# Tuning a minibinder against a TIGR00725 family protein

Target, a TIGR00725 family protein from Zooshikellaceae: MIIGVFGSAIGASPLLEQQAELLGQCIAEAGATLITGACQGLPYAAVKGAKKYNGSTIGCTAVTHEQLHESMMGTSVSDYDQLIFIPDDFTHHHQHQVCLKYRNVVAVSRCDAAVFISGRWGSLNEFTIAYDIGKPIGVLTGSGGMTEFLPSLLEAFQKPSNSRLFFNEQPPILIQQLVENHQTNE

Starting binder, 92 residues: QRPRLSPRARQILLNMIAEARAEGNRKAERLLRDILDYFENGRDADDIADEFDESDLFEIFAGNPRFRPYLPFFFRLLNGGETAEDFDRLVQ

Backbone model:
Amino acid sequence: MIIGVFGSAIGASPLLEQQAELLGQCIAEAGATLITGACQGLPYAAVKGAKKYNGSTIGCTAVTHEQLHESMMGTSVSDYDQLIFIPDDFTHHHQHQVCLKYRNVVAVSRCDAAVFISGRWGSLNEFTIAYDIGKPIGVLTGSGGMTEFLPSLLEAFQKPSNSRLFFNEQPPILIQQLVENHQTNE
Amino acid sequence: QRPRLSPRARQILLNMIAEARAEGNRKAERLLRDILDYFENGRDADDIADEFDESDLFEIFAGNPRFRPYLPFFFRLLNGGETAEDFDRLVQ
């Protein structure tokens, strides 16, 4: 099982970092693989949490080559058991903002479930991708950012989806809900 | 109270602001001025981080070879990990 953790790459508080680390720990302890956008902030806190508990980690990087990863993304190549790169033949590989969005599609599409903690526009993009393609979604309630607006956005737009949504303020419970949902649907 | 930037480090940041302005890069100019204010006047890094995200930093710094070397530093700064002394070391 692959579980994505998506959230603020910038401006993370110490409390939110502790919550993201605990998400990563819970994913590793469940025997699931963590996937992130290979960025700094809360997703990196989740990577640290997973690694501390010997979990497997996948990073979807927004660059074409390993040599560019650390200078562009700001995380170490060694933080990830696997890095997934932008393809060399991607028509838009020179457009860094397009590479970030391509990375978001790849990261979300490889998830069996996606977890959202805090976040802003980038995390909202990842949420709408997950919601539209029908991925199970966990939302860490009380984490601030765009997650605080998700209930009102869902109500306002009334867009049908096959995504099952789980809202919980406790990382262990949220991860357990996603794991149990995945096992039930196998 | 925080340590002030060295005159050299301050001038490098001012040159980056001037270049961003000359290129019409309003996001870069605003972010760099806010970072200068953080170093000199103790503006809260969390307030700066509330206005900018990963995509903004990538847009501002990744596409400009003169700014690109600073990208990891400014990510760490906006996550509360860097000081004026750390910037002084980077630019030496």
């Amino acid at each position: 099982m692959i579980i994505g953790v998506f959230g603020s790459a910038i401006g993370a508080s110490p409390l939110l970092e502790q919550q993201a680390e605990l998400l990563g720990q819970c994913i590793a302890e469940a025997g699931a693989t963590l996937i992130t956008g290979a960025c700094q902030g809360l997703p990196y806190a989740a990577v640290k949490g997973a690694k501390k508990y010997n979990g497997s980690t996948i990073g979807c990087t927004a660059v074409t080559h390993e040599q560019l990863h650390e200078s562009m993304m700001g995380t170490s190549v060694s933080d990830y058991d696997q890095l997934i790169f932008i393809p060399d033949d991607f028509t838009h590989h020179h457009q860094h903002q397009v590479c970030l969005k391509y990375r978001n599609v790849v990261a979300v599409s490889r998830c069996d479930a996606a977890v959202f903690i805090s976040g802003r526009w980038g995390s909202l993009n990842e949420f709408t991708i997950a919601y539209d393609i029908g991925k199970p979604i966990g939302v860490l309630t009380g984490s601030g950012g765009m997650t605080e607006f998700l209930p009102s956005l869902l109500e306002a737009f009334q867009k049908p989806s096959n995504s099952r949504l789980f809202f919980n303020e406790q990382p262990p419970i949220l991860i357990q809900q996603l794991v149990e949902n995945h096992q039930t649907n196998e | 109270q925080r340590p002030r930037l060295s005159p050299r480090a301050r001038q490098i940041l001012l040159n980056m602001i001037a270049e961003a302005r000359a290129e019409g890069n309003r996001k870069a100019e605003r972010l760099l001025r806010d970072i200068l204010d953080y170093f000199e006047n103790g503006r809260d890094a969390d307030d700066i981080a509330d206005e900018f995200d990963e995509s903004d930093l990538f847009e501002i710094f990744a596409g400009n070879p003169r700014f690109r070397p600073y990208l990891p530093f400014f990510f760490r700064l906006l996550n509360g990990g860097e000081t004026a002394e750390d910037f002084d070391r980077l630019v030496q």

The site combined target loops (Ala9 to Ala12, Gln40, Arg120) with helical residues such as Met72, Gln97, Leu100 and Arg103. The starting binder met it mainly through helices 4 and 5. All structures and binding outcomes here were computed, not measured.

## 1. D50E and R76Y

This pair was predicted to be damaging. Binder Asp50 (helix 3) had only grazed target Arg120, and binder Arg76 (helix 5) had grazed target Gln40. The variant had no reliable pose, which such marginal contacts did not explain.

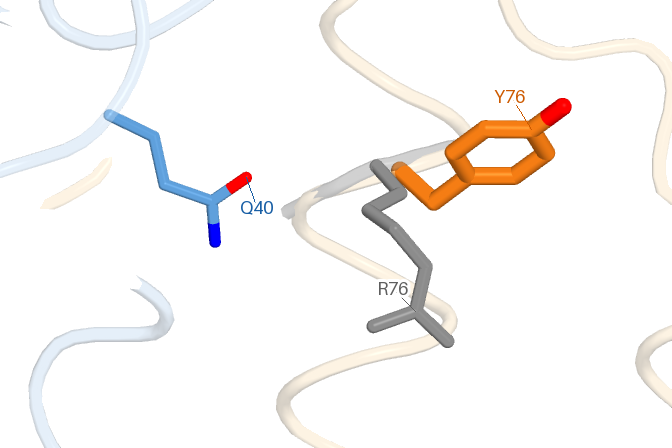
R76Y overlaid on the earlier pose near target Gln40, with the old side chain gray, the new one orange and target residues blue. Here and below, any dashes link polar atoms that lie close in one sampled model; the text follows the consensus of the predictions, so the two can differ.

## 2. L31F and G63D

Together, L31F and G63D were predicted to be advantageous, giving a new best design so far. Binder position 31 (helix 2) made no consistent target contact, and loop position 63 brushed target His96 as either residue. Binder Glu59 even lost its hydrogen bond to target Gln97, so the contacts left the gain unexplained.

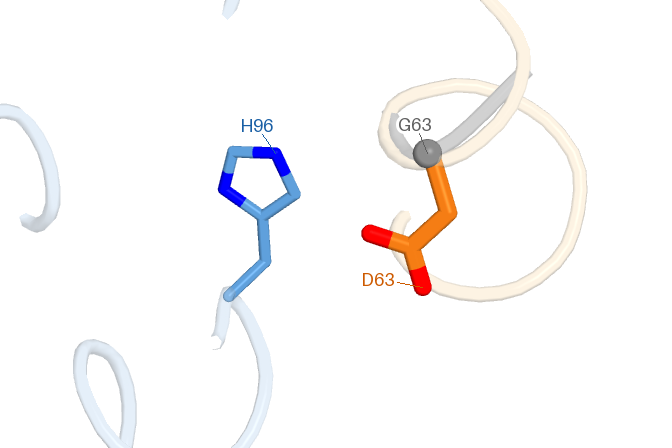
G63D beside target His96.

## 3. L32K, D50A and G81K

These changes were predicted to be strongly advantageous, and all were carried forward. Binder Lys81, replacing a loop glycine with no stable contact, formed a salt bridge with target Glu17. Binder position 50 lost a backbone hydrogen bond to target Arg120, while position 32 (helix 2) stayed off the interface.

Elsewhere, binder Ser55 gained a hydrogen bond to target Gln97, and binder Asn79 one to the target's Ala12 backbone. The new charge pair was a plausible contributor, but no variant isolated it.

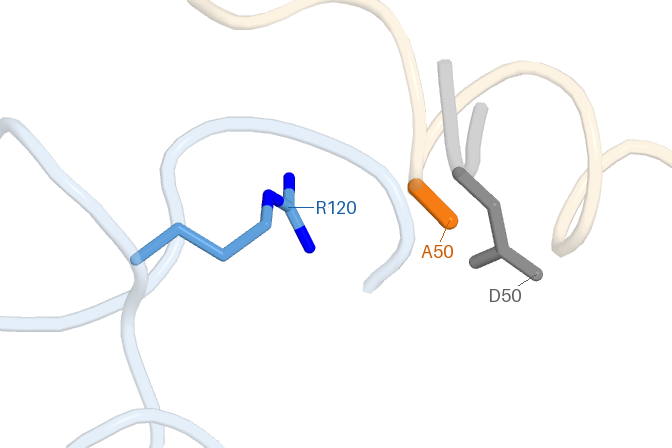
D50A beside target Arg120.

## 4. S55E and A62L

Against the best design so far, this variant was predicted to be damaging. At binder position 55 (helix 4), glutamate gave up serine's side-chain hydrogen bond to target Gln97, but packed on Gln97 and Leu100 and formed a salt bridge with Lys101. The binder's loop residue Leu62 reached target Met72 as well as His96. However, binder Phe58 lost both of those partners, suggesting that the added bulk displaced existing packing.

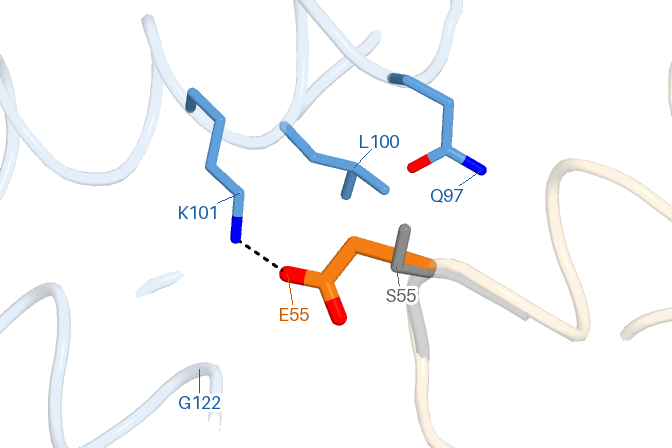
S55E with target Gln97, Leu100 and Lys101.

## 5. A50I and R68I

The two isoleucines were predicted to be severely damaging. Binder position 50 still barely reached target Arg120. In helix 5, binder Arg68 had lain against target Met72, whereas the shorter, branched isoleucine touched Ser71 instead. Binder Arg76 also lost its backbone hydrogen bond to target Gln40, so the helix may have sat less well.

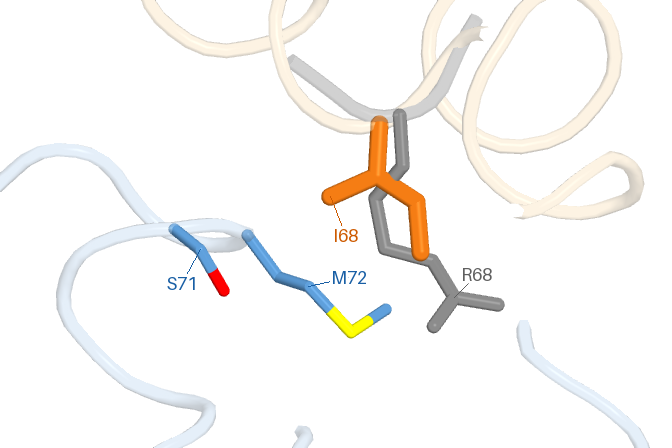
R68I with target Ser71 and Met72.

## 6. A49N and R76E

This combination was also predicted to be highly damaging. Binder position 49 (helix 3) kept its backbone hydrogen bond to target Arg120, but its packing moved from Ile10 to Gly11. Binder Glu76 rested on target Gln40, yet both it and binder Pro72 lost their backbone hydrogen bonds there. Binder Lys81 also came near target Lys48, a possible source of repulsion.

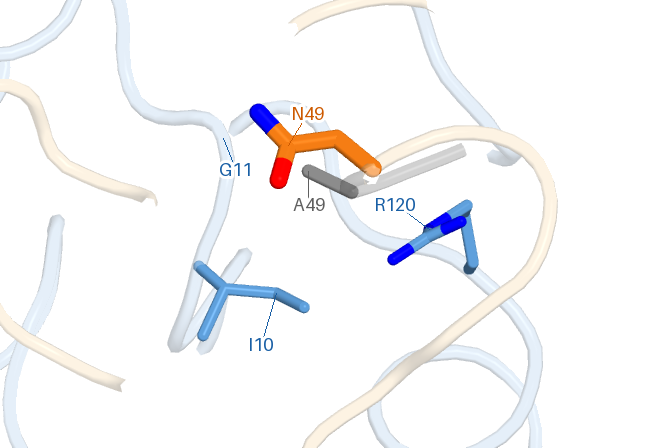
A49N with target Ile10, Gly11 and Arg120.

## 7. D46E, E54Y and P72L

The trio was predicted to be very damaging, leaving no trustworthy pose. Binder Asp46 (helix 3) had only skimmed target Gly11, and binder Pro72 (helix 5) had contacted target Gln40 and Ser71. Binder Glu54 (helix 4) had packed on target Ala9 and Leu100 while forming a salt bridge with Arg103. Neutral tyrosine could not replace that bridge, making it one likely culprit.

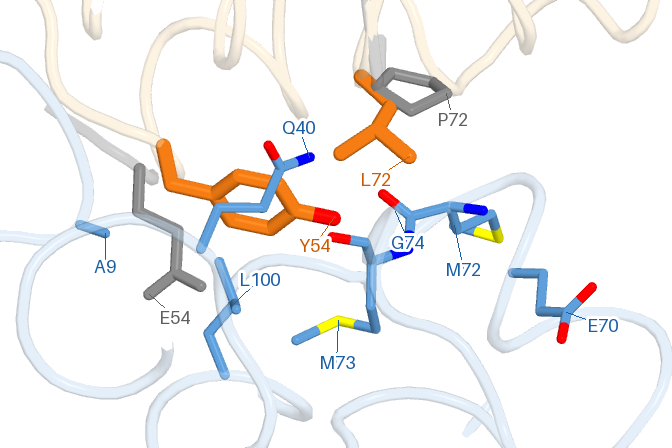
E54Y and P72L overlaid on the earlier pose, among target Ala9, Gln40, Met72, Gly74 and Leu100.

## 8. S55R and F75S

These changes were predicted to be heavily damaging. Like glutamate before it, binder Arg55 packed on target Gln97 and Leu100 but lacked serine's side-chain hydrogen bond. Binder Phe75 (helix 5) had covered target Ile10 and Gln40, which the small, polar serine hardly reached. Losing that nonpolar cover probably contributed.

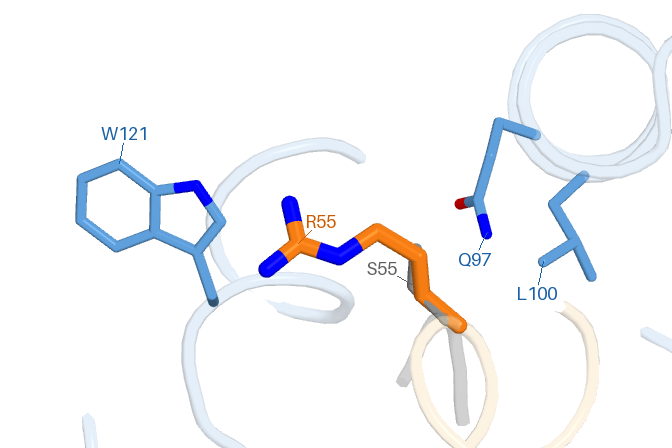
S55R with target Gln97, Leu100 and Trp121.

## 9. D53F and D63Q

Removing these two aspartates was predicted to be severely damaging, and no dependable pose emerged. Both sat in binder loops, with Asp53 grazing target Ile10 and Trp121, and Asp63 grazing His96. Those light contacts offered no clear explanation.

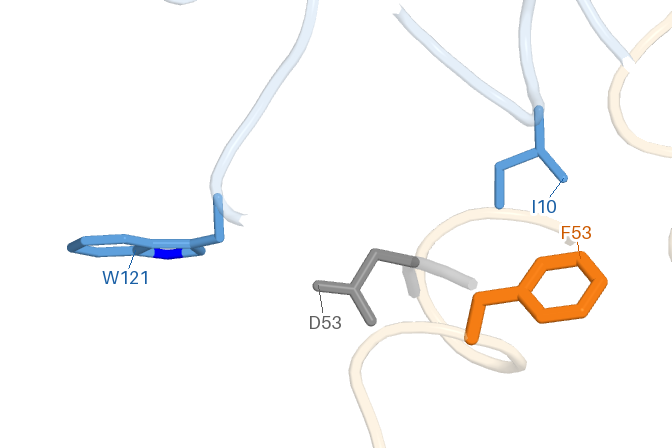
D53F overlaid on the earlier pose near target Ile10 and Trp121.

## 10. E54I and F58I

This helix 4 pair was predicted to be strongly damaging, again without a credible pose. Isoleucine could not reproduce binder Glu54's salt bridge to target Arg103. It also offered less reach than binder Phe58, whose ring had spanned target Met72, Met73, His96 and Leu100. Either loss could have mattered.

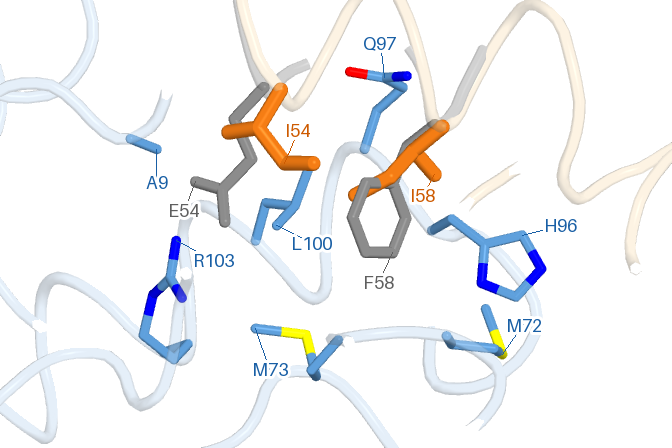
E54I and F58I overlaid on the earlier pose, with target Ala9, Met72, Met73, Leu100 and Arg103.

## 11. F52L, L71I and L78D

The variant was predicted to be very damaging, and its pose was uncertain. The binder's loop residue Phe52 had brushed target Ile10, and Leu71 (helix 5) had packed on target Met72. Binder Leu78, in the same helix, had packed on target Ile10 and shared a backbone hydrogen bond with Gly11. Placing a charge against that nonpolar isoleucine seemed the harshest change, though it was not tested alone.

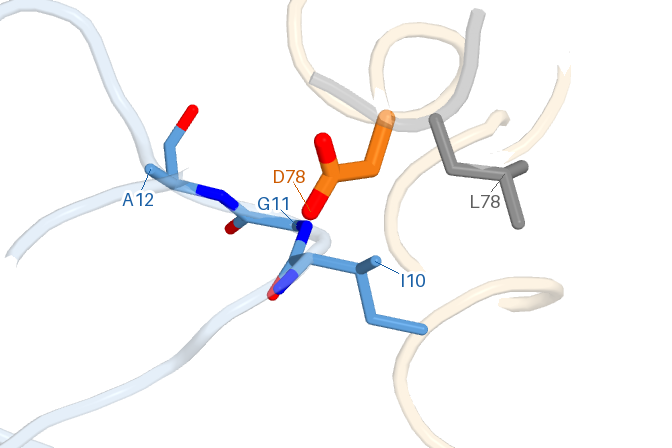
L78D overlaid on the earlier pose beside target Ile10, Gly11 and Ala12.

## 12. S55P and A62I

Here the changes were predicted to be highly damaging, with no reliable pose. Binder Ser55 had hydrogen-bonded to target Gln97 through both backbone and side chain. Proline lacks serine's hydroxyl and backbone NH, and can distort a helix. Isoleucine also added bulk where binder Ala62 had rested on target His96.

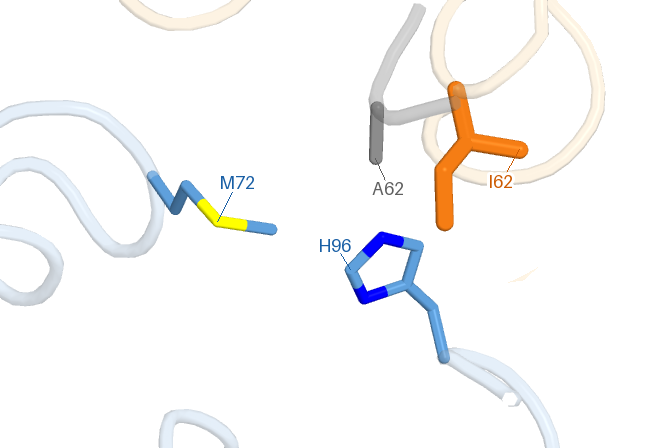
A62I overlaid on the earlier pose near target Met72 and His96.

## 13. P72G and F75I

This helix 5 pair was predicted to be advantageous and became the best design so far. Binder Pro72 had packed on target Ser71 and made a backbone hydrogen bond to Gln40. Glycine instead bonded backbone to backbone with Ser71, perhaps helped by its small size and free NH. Binder Ile75 kept phenylalanine's packing on target Ile10 and Gln40, so an aromatic ring appeared unnecessary.

Binder Ala50 and Phe52 regained backbone hydrogen bonds to target Arg120, and binder Leu57 returned to target Ile10. Some contacts went, including binder Phe58's with target His96 and binder Arg76's hydrogen bond to target Gln40.

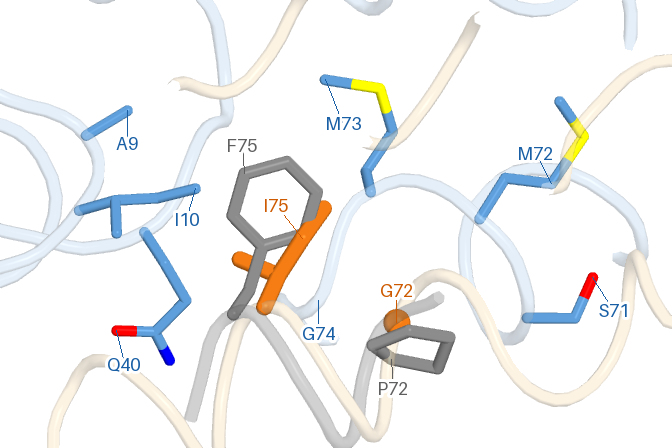
F75I and P72G with target Ile10, Gln40, Ser71 and Met72.

## 14. A50L and G72R

Enlarging these residues was predicted to be severely damaging. Binder Leu50 packed on target Arg120, but the backbone hydrogen bonds from binder positions 49, 50 and 52 to that arginine disappeared. Binder Arg72 touched target Gly74 and lost glycine's bond to Ser71. The larger side chains may have kept the binder's backbone from approaching closely.

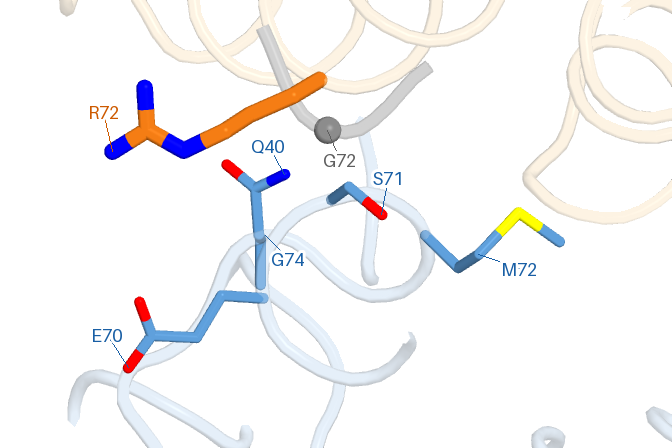
G72R with target Gln40, Ser71, Met72 and Gly74.

## 15. E59Q and L71V

Although conservative, this pair was predicted to be damaging. Binder position 59 (helix 4) still grazed target Gln97, and binder Val71 still packed on target Met72. The losses lay farther away: binder Asn79 stopped packing on target Ile10, and binder Lys81 lost its salt bridge with target Glu17. A small shift of helix 5 could have caused both.

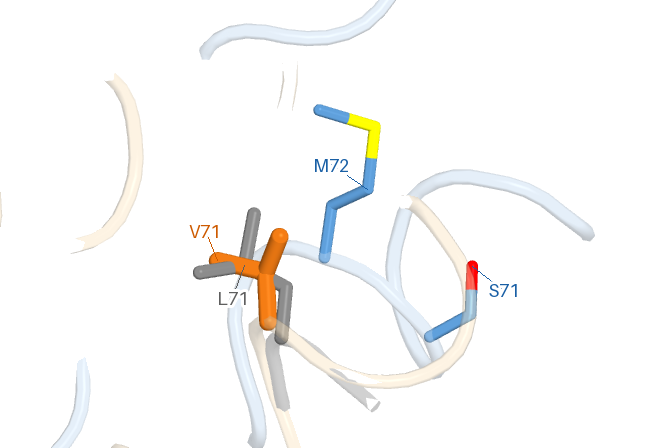
L71V with target Ser71 and Met72.

## 16. S55W and N79F

The two aromatics were predicted to be strongly damaging and gave no convincing pose. Binder Ser55 had hydrogen-bonded to target Gln97, while binder Asn79 (helix 5) had bonded to the target's Ala9 and Gly11 backbone and packed on Ile10. Phenylalanine could not supply those bonds, and either ring may have crowded its site.

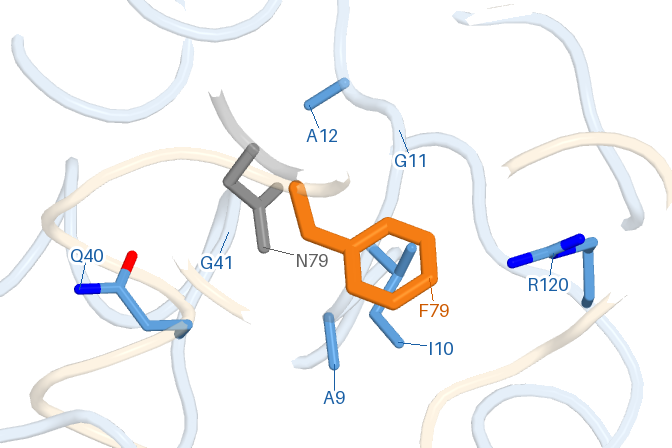
N79F overlaid on the earlier pose, with target Ala9 to Ala12, Gln40 and Arg120.

## The best design and what the target favored

Variant 13 was the best overall, carrying L31F, L32K, D50A, G63D, P72G, F75I and G81K. It had a confidently modelled interface and was predicted to be far better than the start.

Final binder: QRPRLSPRARQILLNMIAEARAEGNRKAERFKRDILDYFENGRDADDIAAEFDESDLFEIFADNPRFRPYLGFFIRLLNGKETAEDFDRLVQ

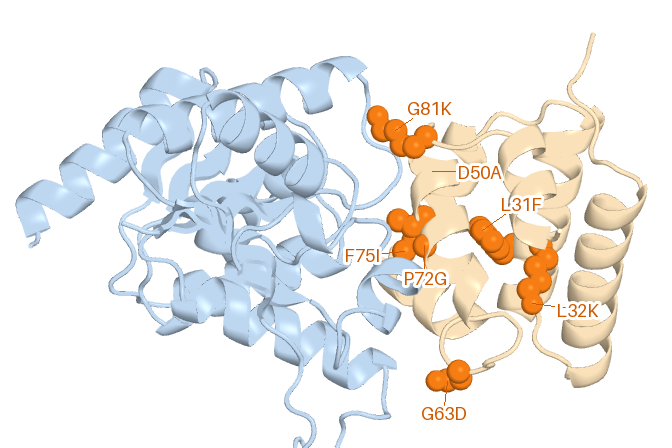
The final complex, with the target pale blue, the binder pale orange and side chains differing from the start as orange spheres.

Because changes always came in groups, each positional preference remained an inference. The predictions favored nonpolar cover on two target patches: binder Leu57, Ile75 and Leu78 on Ile10, and binder Phe58 and Leu71 on Met72, helped by the long side chain of Arg68.

Around those patches, they favored matched polar partners: binder Glu54 for target Arg103, binder Lys81 for target Glu17, binder Ser55 for target Gln97, and binder Asn79 for the target's Ala9 and Gly11 backbone. Small residues suited binder positions 49, 50, 62 and 72, where the backbone bonded to target Arg120, His96 or Ser71.

The predictions argued against adding bulk at those small positions, replacing binder Glu54, Ser55 or Asn79, and putting polar or charged side chains at binder positions 75 and 78.